# Fitting a helical minibinder to a phage integrase SAM-like domain

How can a small protein grip a surface where aromatic rings lie among charged side chains? Rings offer nonpolar packing, but the charges beside them need either partners or water. That is the problem posed by this site on a phage integrase SAM-like domain-containing protein from Limosilactobacillus reuteri.

Target sequence: MVQVGKKRAIKFWKYYKEWYETYKYGDVRDVTYQRYILTGKQIKKLAPDLMLDKITRADIQKLINAYGQTHEKVTVRNFYRLLEAPIRDAVYEGWISRDPCYKIRITSQVRRKRNLRNG

Starting binder, 66 residues long: NDDDDEDEAIYLRMKIRLLRRRIKQLRRQMRNGKNSEKNKKIIRRLLRELRKVERELKKLEKKIKQ

This is the structural model for those sequences.
């Protein structure tokens, strides 16, 4: 039966947490697991109302752009890579109808400082 | 209320599908003879959680049917 009007679905950040608790707990080193935890907290902070079944390419791009306001490009790329598998799984399950990660651009407004030693 | 119960059921069904898919994946990996003891440990944990969620869902579905 099609759910009409409310989309009694799951917040994206909540799905992400369930996903890494299922797929990563006990399977990766503690430092890697902590990265999933921190990524999940950032998703909740930056996109608290994003519903799993409503995710579009624009929503993912907005999330990446928002994260890039305060993080350098390499960090943003690493953040994005931790989203790919759970999103692919959600597409496979039909919880997301179209792949929202198509042609996502990694952006950042923060530049890495270089160590400048003037002699 | 009934809407909250239905939303919870949708959530529990999602958890069950995640758990079952991961268990299947880990069992497939064990066919290759790698990570067998590690995967057995993870599978035991996931099966415990799966049984718990299945019981919760069964109770909730009974409540919804009333």
């Amino acid at each position: 039966m099609v759910q009409v009007g409310k989309k009694r679905a799951i917040k994206f950040w909540k799905y992400y947490k369930e996903w890494y608790e299922t797929y990563k707990y006990g399977d990766v080193r503690d430092v890697t697991y902590q990265r999933y935890i921190l990524t999940g907290k950032q998703i909740k902070k930056l996109a608290p109302d994003l519903m799993l079944d409503k995710i579009t390419r624009a929503d993912i791009q907005k999330l990446i752009n928002a994260y890039g306001q305060t993080h350098e490009k390499v960090t943003v790329r690493n953040f994005y890579r931790l989203l790919e598998a759970p999103i692919r799984d959600a597409v496979y399950e039909g919880w997301i109808s179209r792949d929202p990660c198509y042609k996502i651009r990694i952006t950042s407004q923060v530049r890495r400082k270089r160590n400048l030693r003037n002699g | 209320n009934d809407d909250d119960d239905e939303d919870e059921a949708i959530y529990l069904r999602m958890k069950i599908r995640l758990l079952r898919r991961r268990i299947k994946q880990l069992r497939r990996q064990m066919r290759n003879g790698k990570n067998s003891e590690k995967n057995k440990k993870i599978i035991r944990r996931l099966l415990r959680e799966l049984r718990k969620v299945e019981r919760e869902l069964k109770k909730l579905e009974k409540k919804i049917k009333q």

Every structure and binding change here comes from a calculation on predicted interfaces, and none is measured.

At the start, the binder's first helix lays Met14 and Leu18 against target Tyr15 and Trp95, while its Lys15, Arg17, Arg21 and Arg22 pair with target Glu18, Glu93, Asp89 and Asp27, respectively. The second helix meets the target loop from Tyr25 to Asp27. Each candidate edits the binder and is compared with the best design so far.

## Ala10, Arg29 and Val43

What happens with alanine in place of Ile10, arginine in place of Gln29 and valine in place of Ile43?

Predicted affinity is higher, and all three edits carry forward. None of the old residues has a steady target contact. Arg29, on the first helix, now forms a salt bridge with target Asp27, although binder Lys38 loses its packing and backbone hydrogen bond there. Ala10 grazes target Arg8 and Ile10, and Val43 makes no steady contact. The new charge pair plausibly helps, but its share is not isolated.

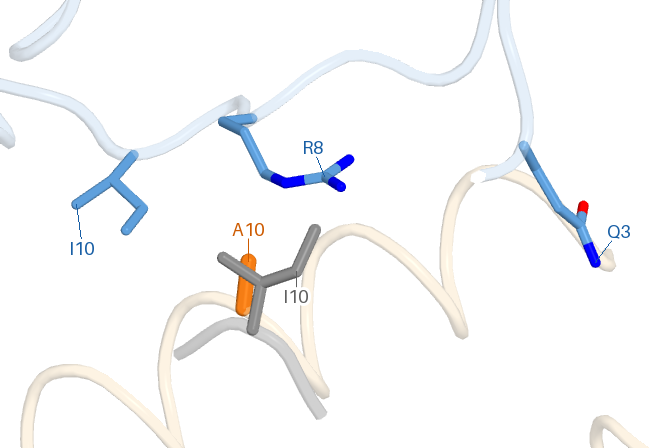
Alanine in place of binder Ile10 near target Gln3, Arg8 and Ile10, with the old side chain gray, the new one orange and the target blue. Here and below, any dashes link polar atoms that lie close in one sampled model; the text goes by what most predictions agree on, which may be fewer bonds.

## Ala7, Leu42 and Phe45

How does a candidate fare with alanine in place of Asp7, leucine in place of Ile42 and phenylalanine in place of Arg45?

The calculation disfavors it. On the second helix, Phe45 still packs against target Tyr25 but cannot donate arginine's hydrogen bond to that backbone. Leu42 keeps the contacts with target Gly26 and Asp27, while Ala7 loses a faint touch on target Lys7 and Ala9. Any of the three could contribute.

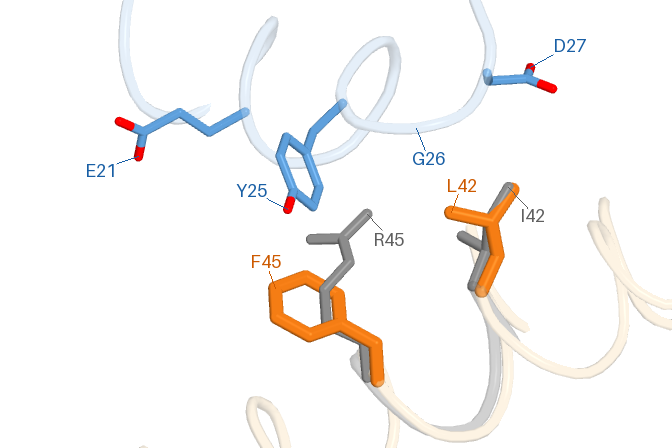
Leucine in place of Ile42 and phenylalanine in place of Arg45, with target Glu21, Tyr25, Gly26 and Asp27.

## Arg3

Does arginine in place of Asp3 matter?

Predicted affinity is essentially unchanged, and the edit is not kept. Asp3, near the binder's amino terminus, only brushes target Lys6, and arginine finds no steady partner, so there seems little to lose.

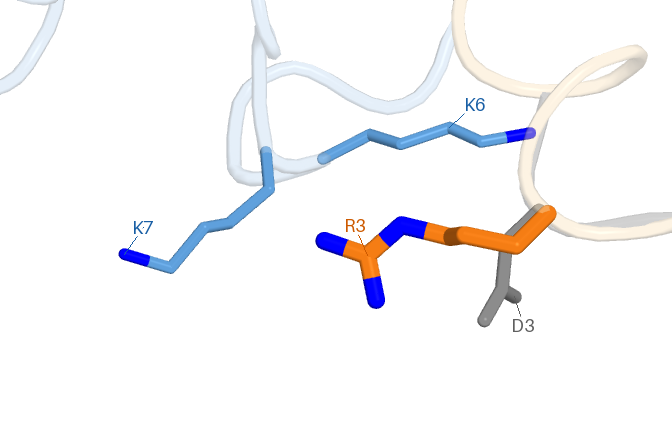
Arginine in place of Asp3, with target Lys6 and Lys7.

## Ala62

What about alanine in place of Lys62?

The calculation has no real preference, so Lys62 stays. The position lies late in the second helix, where neither side chain engages the target.

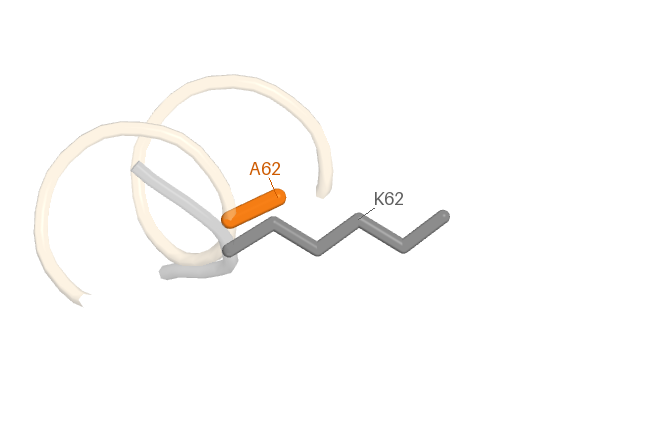
Alanine in place of Lys62, with no target residue close enough to draw.

## Met10, Lys17 and Ile25

What follows from methionine in place of Ala10, lysine in place of Arg17 and isoleucine in place of Gln25?

Predicted affinity is far lower. Yet Met10 adds packing on target Lys7, Arg8 and Ile10, Lys17 keeps both the Glu93 salt bridge and the Trp95 contact, and Ile25 skims target Tyr23 as glutamine does. The contacts do not explain the loss.

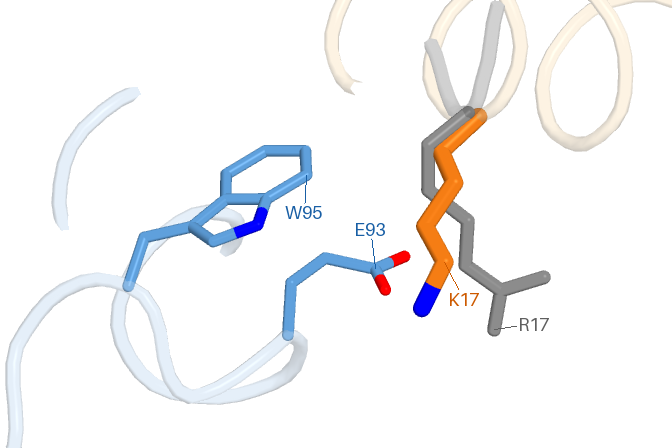
Lysine in place of Arg17, with target Glu93 and Trp95.

## Arg10, Met18 and Ala46

What is the effect of arginine in place of Ala10, methionine in place of Leu18 and alanine in place of Leu46?

This candidate is strongly disfavored by the calculation. Leu18 nestles among target Tyr15, Glu18, Trp19, Thr22 and Trp95. Methionine retains Glu18 and Trp95 and reaches Tyr23, but loses the others. Arg10 only grazes target Ala9, and Ala46 gives up a light contact with target Thr22. Binder Lys15 also loses its salt bridge, and Arg45 its hydrogen bond. A poorer central fit may be responsible, though the edits come together.

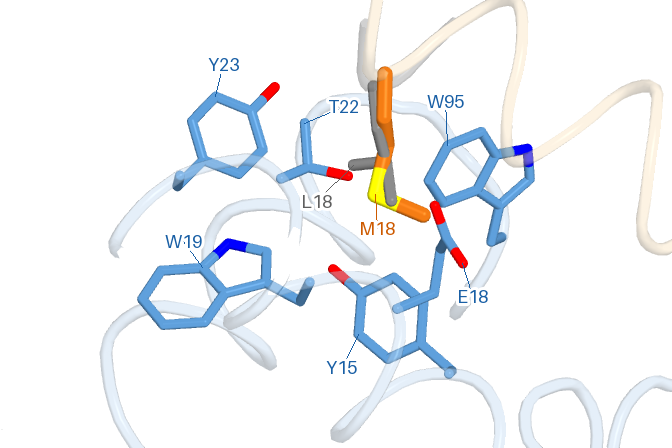
Methionine in place of Leu18, among target Tyr15, Glu18, Trp19, Thr22, Tyr23 and Trp95.

## Lys6

What does lysine in place of Glu6 do?

It leaves predicted affinity about level and is not adopted. Glu6 has no steady contact at this stage, whereas lysine packs on target Arg8. Like charges may offset whatever that packing offers.

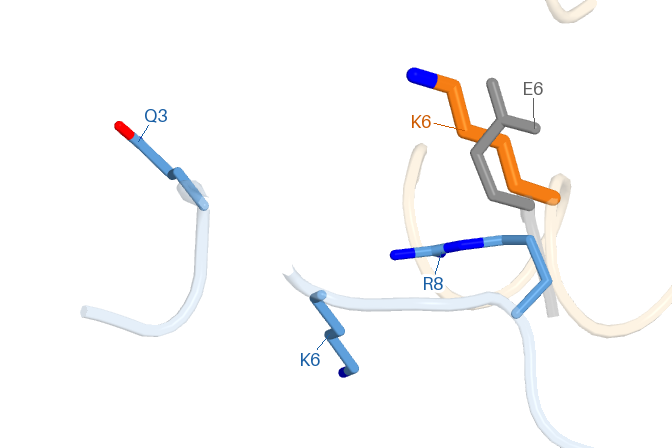
Lysine in place of Glu6, with target Gln3, Lys6 and Arg8.

## Tyr3, Ile17 and Met45

How do tyrosine in place of Asp3, isoleucine in place of Arg17 and methionine in place of Arg45 compare?

Together they lower predicted affinity. Ile17 packs on target Glu93 and Trp95 but has no charge for a salt bridge. Met45 stays against target Tyr25 without the backbone hydrogen bond, and Tyr3 lightly touches target Ala9 and Lys14. Leaving Glu93 without Arg17 is one possible cost.

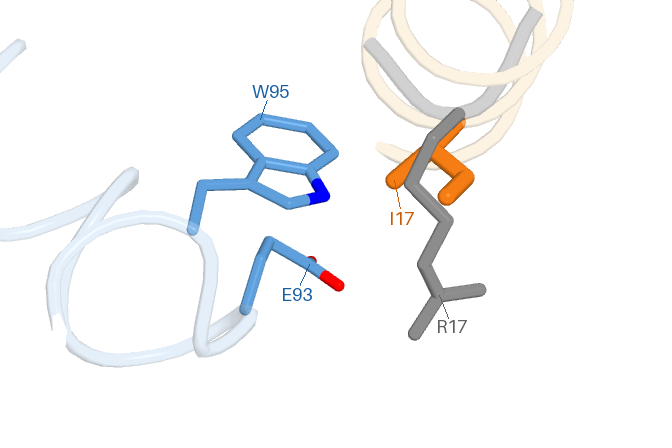
Isoleucine in place of Arg17, with target Glu93 and Trp95.

## Leu2, Gly6 and Tyr14

What comes of leucine in place of Asp2, glycine in place of Glu6 and tyrosine in place of Met14?

The calculation disfavors this heavily and finds no reliable binding arrangement. Asp2 and Glu6 have no steady contacts to lose, but Met14 fits among target Ile10, Tyr15, Glu18 and Trp95. A rigid ring may crowd that space, and glycine may also loosen the helix.

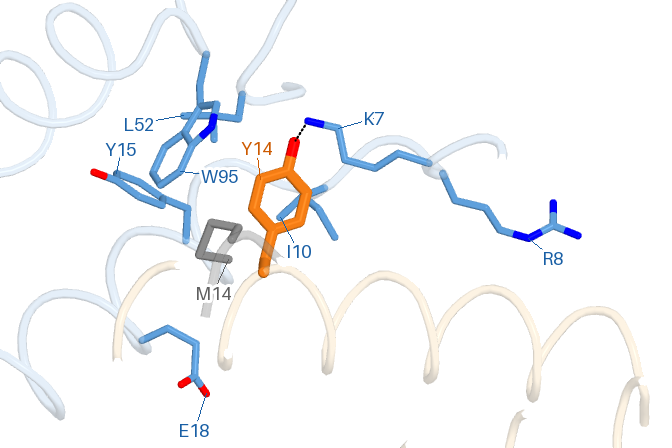
Tyrosine in place of Met14, with target residues including Ile10, Tyr15, Glu18 and Trp95.

## Ala53

Does alanine in place of Val53 change anything?

The edit is favored by the calculation and carries forward. Neither residue has a steady target contact, so the effect is presumably indirect, perhaps through alanine's preference for helices. In the updated model, binder Asp3 and Glu6 form salt bridges with target Lys6 and Arg8, and Leu46 packs on target Thr22.

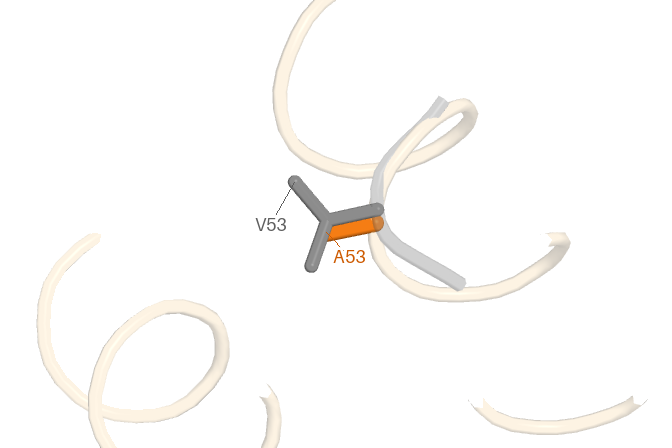
Alanine in place of Val53, with no target residue near enough to show.

## Leu15, Tyr17 and Gln46

What results from leucine in place of Lys15, tyrosine in place of Arg17 and glutamine in place of Leu46?

Predicted affinity falls sharply, and the binder cannot be placed with confidence. The edits remove the charges that pair with target Glu18 and Glu93 and put a polar group where leucine meets target Thr22. Losing two salt bridges at once is a plausible cause.

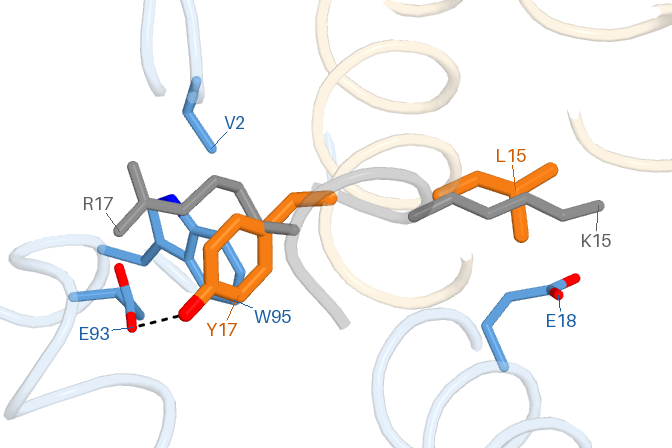
Tyrosine in place of Arg17 and leucine in place of Lys15, with target Val2, Glu18, Glu93 and Trp95.

## Phe45

What does phenylalanine in place of Arg45 do alone?

Predicted affinity holds about steady, and Arg45 is retained. The ring packs on target Tyr25 without the backbone hydrogen bond, while binder Leu18 gains contact with target Thr22. That bond therefore seems dispensable, which points toward Ala7 or Leu42 in the earlier loss, although the background now differs.

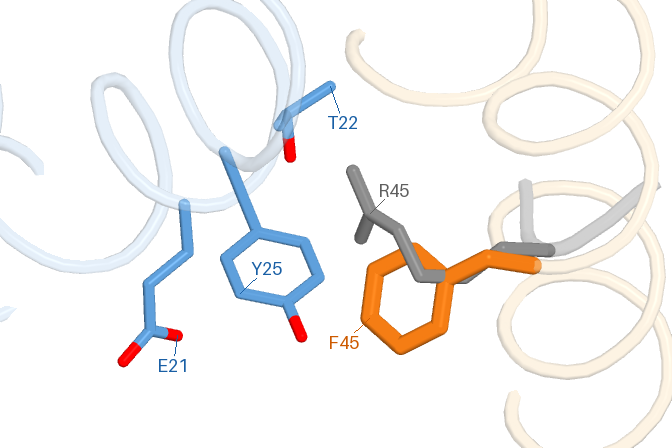
Phenylalanine in place of Arg45, with target Glu21, Thr22 and Tyr25.

## Glu3, Leu21 and Pro22

What happens with glutamate in place of Asp3, leucine in place of Arg21 and proline in place of Arg22?

Predicted affinity is much lower, with no dependable model of the complex. Glu3 preserves the charge facing target Lys6. However, Arg21 bridges target Asp89 and Glu93, while Arg22 pairs with target Asp27, packs on Thr22 and Tyr23, and hydrogen bonds to the Tyr23 backbone. Neither replacement can supply those polar links, and proline probably disrupts the helix too.

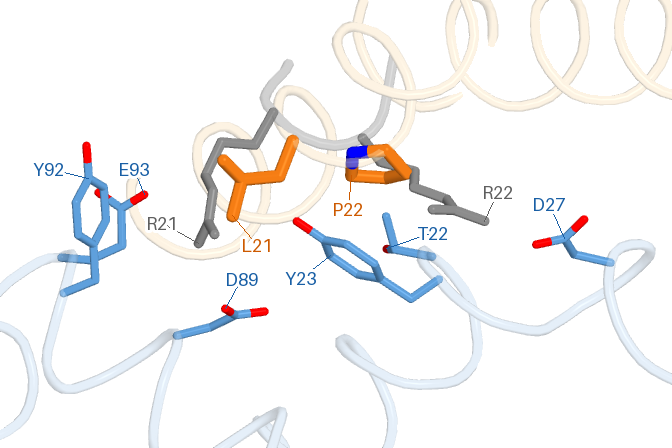
Proline in place of Arg22 and leucine in place of Arg21, overlaid on the earlier pose with target Thr22, Tyr23, Asp27, Asp89, Tyr92 and Glu93.

## Arg6, Lys22 and Met46

How does the binder fare with arginine in place of Glu6, lysine in place of Arg22 and methionine in place of Leu46?

The calculation strongly disfavors the combination. Lys22 reproduces arginine's contacts and Met46 still meets target Thr22, but Arg6 forfeits the salt bridge with target Arg8. Binder Asp3 and Lys38 lose their bridges too. Since lysine at position 6 is tolerated earlier, charge reversal alone is a doubtful explanation.

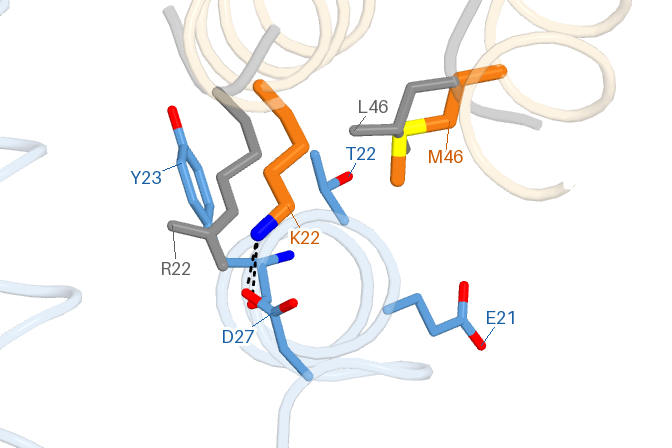
Lysine in place of Arg22 and methionine in place of Leu46, with target Glu21, Thr22, Tyr23 and Asp27.

## Met46

What does methionine in place of Leu46 do by itself?

Predicted affinity is lower. Both side chains pack on target Thr22. Binder Leu18 gains contacts with target Thr22 and Tyr23, but Asp3 loses its bridge to target Lys6 and Ile42 its packing on target Gly26. The longer, more flexible chain may shift how the helices sit.

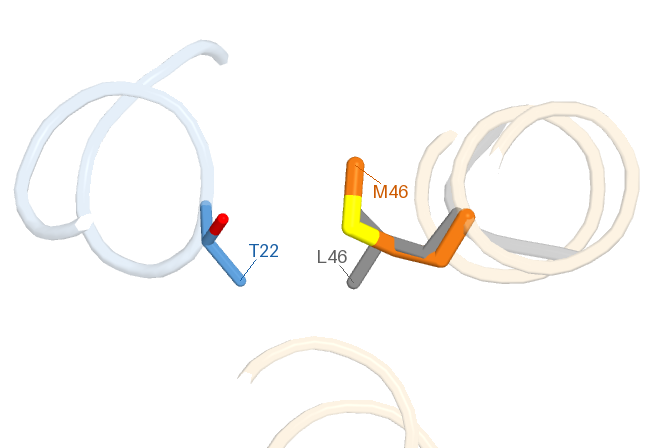
Methionine in place of Leu46, beside target Thr22.

## Phe18

What about phenylalanine in place of Leu18?

This single edit is heavily disfavored by the calculation, which no longer settles on a convincing complex. Leucine sits against target Tyr15, Glu18, Trp19 and Trp95. Phenylalanine is also nonpolar, so its size and flat shape are the likely trouble.

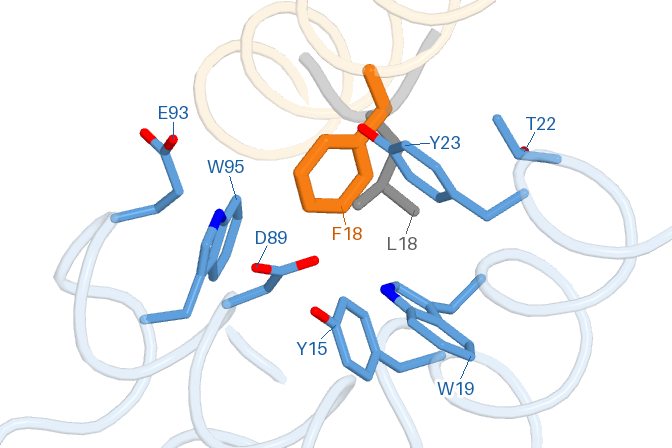
Phenylalanine in place of Leu18, with target residues including Tyr15, Trp19, Tyr23 and Trp95.

## Arg6, Glu29 and Leu42

What follows from arginine in place of Glu6, glutamate in place of Arg29 and leucine in place of Ile42?

Predicted affinity drops. Arg6 packs on target Arg8 without a salt bridge, and Glu29 loses the pairing with target Asp27, which it would tend to repel. Leu42 keeps its loop contacts, but binder Asp3 and Leu46 lose their bridge and packing, respectively. The result fits a benefit from Arg29 without isolating it.

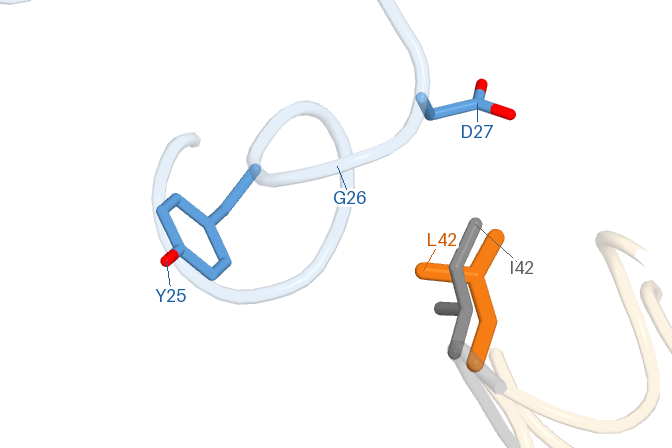
Leucine in place of Ile42, with target Tyr25, Gly26 and Asp27.

## What this target wants

The best design overall carries Ala10, Arg29, Val43 and Ala53, with a confidently modelled interface and higher predicted affinity than the start.

Final sequence: NDDDDEDEAAYLRMKIRLLRRRIKQLRRRMRNGKNSEKNKKIVRRLLRELRKAERELKKLEKKIKQ

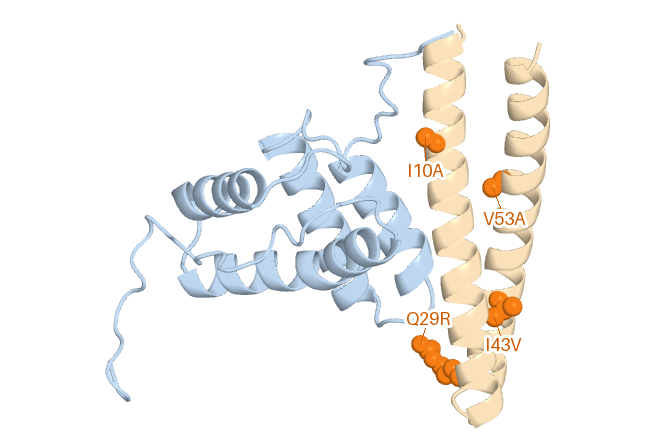
The final complex, with the target pale blue, the binder pale orange and the changed side chains as orange spheres.

The predictions favor a closely fitted nonpolar center, with binder Met14 and Leu18 against target Tyr15 and Trp95. Around it they favor positive side chains facing the target's acids: Lys15 for Glu18, Arg17 and Arg21 for Glu93 and Asp89, and Arg22, Arg29 and Lys38 for Asp27. Evidence for these charges comes from modelled contacts and combined edits, so their individual worth is uncertain.

On the second helix, the calculation prefers leucine to methionine at 46 and alanine to valine at 53. Ile42 covers the target loop, and either arginine or phenylalanine at 45 suits target Tyr25. Binder positions 3, 6 and 62 tolerate the single edits tried.

The predictions argue against phenylalanine at 18 and, less directly, against tyrosine at 14, proline within the first helix and removing the charges around the center. Even candidates that keep or add contacts can have lower predicted affinity.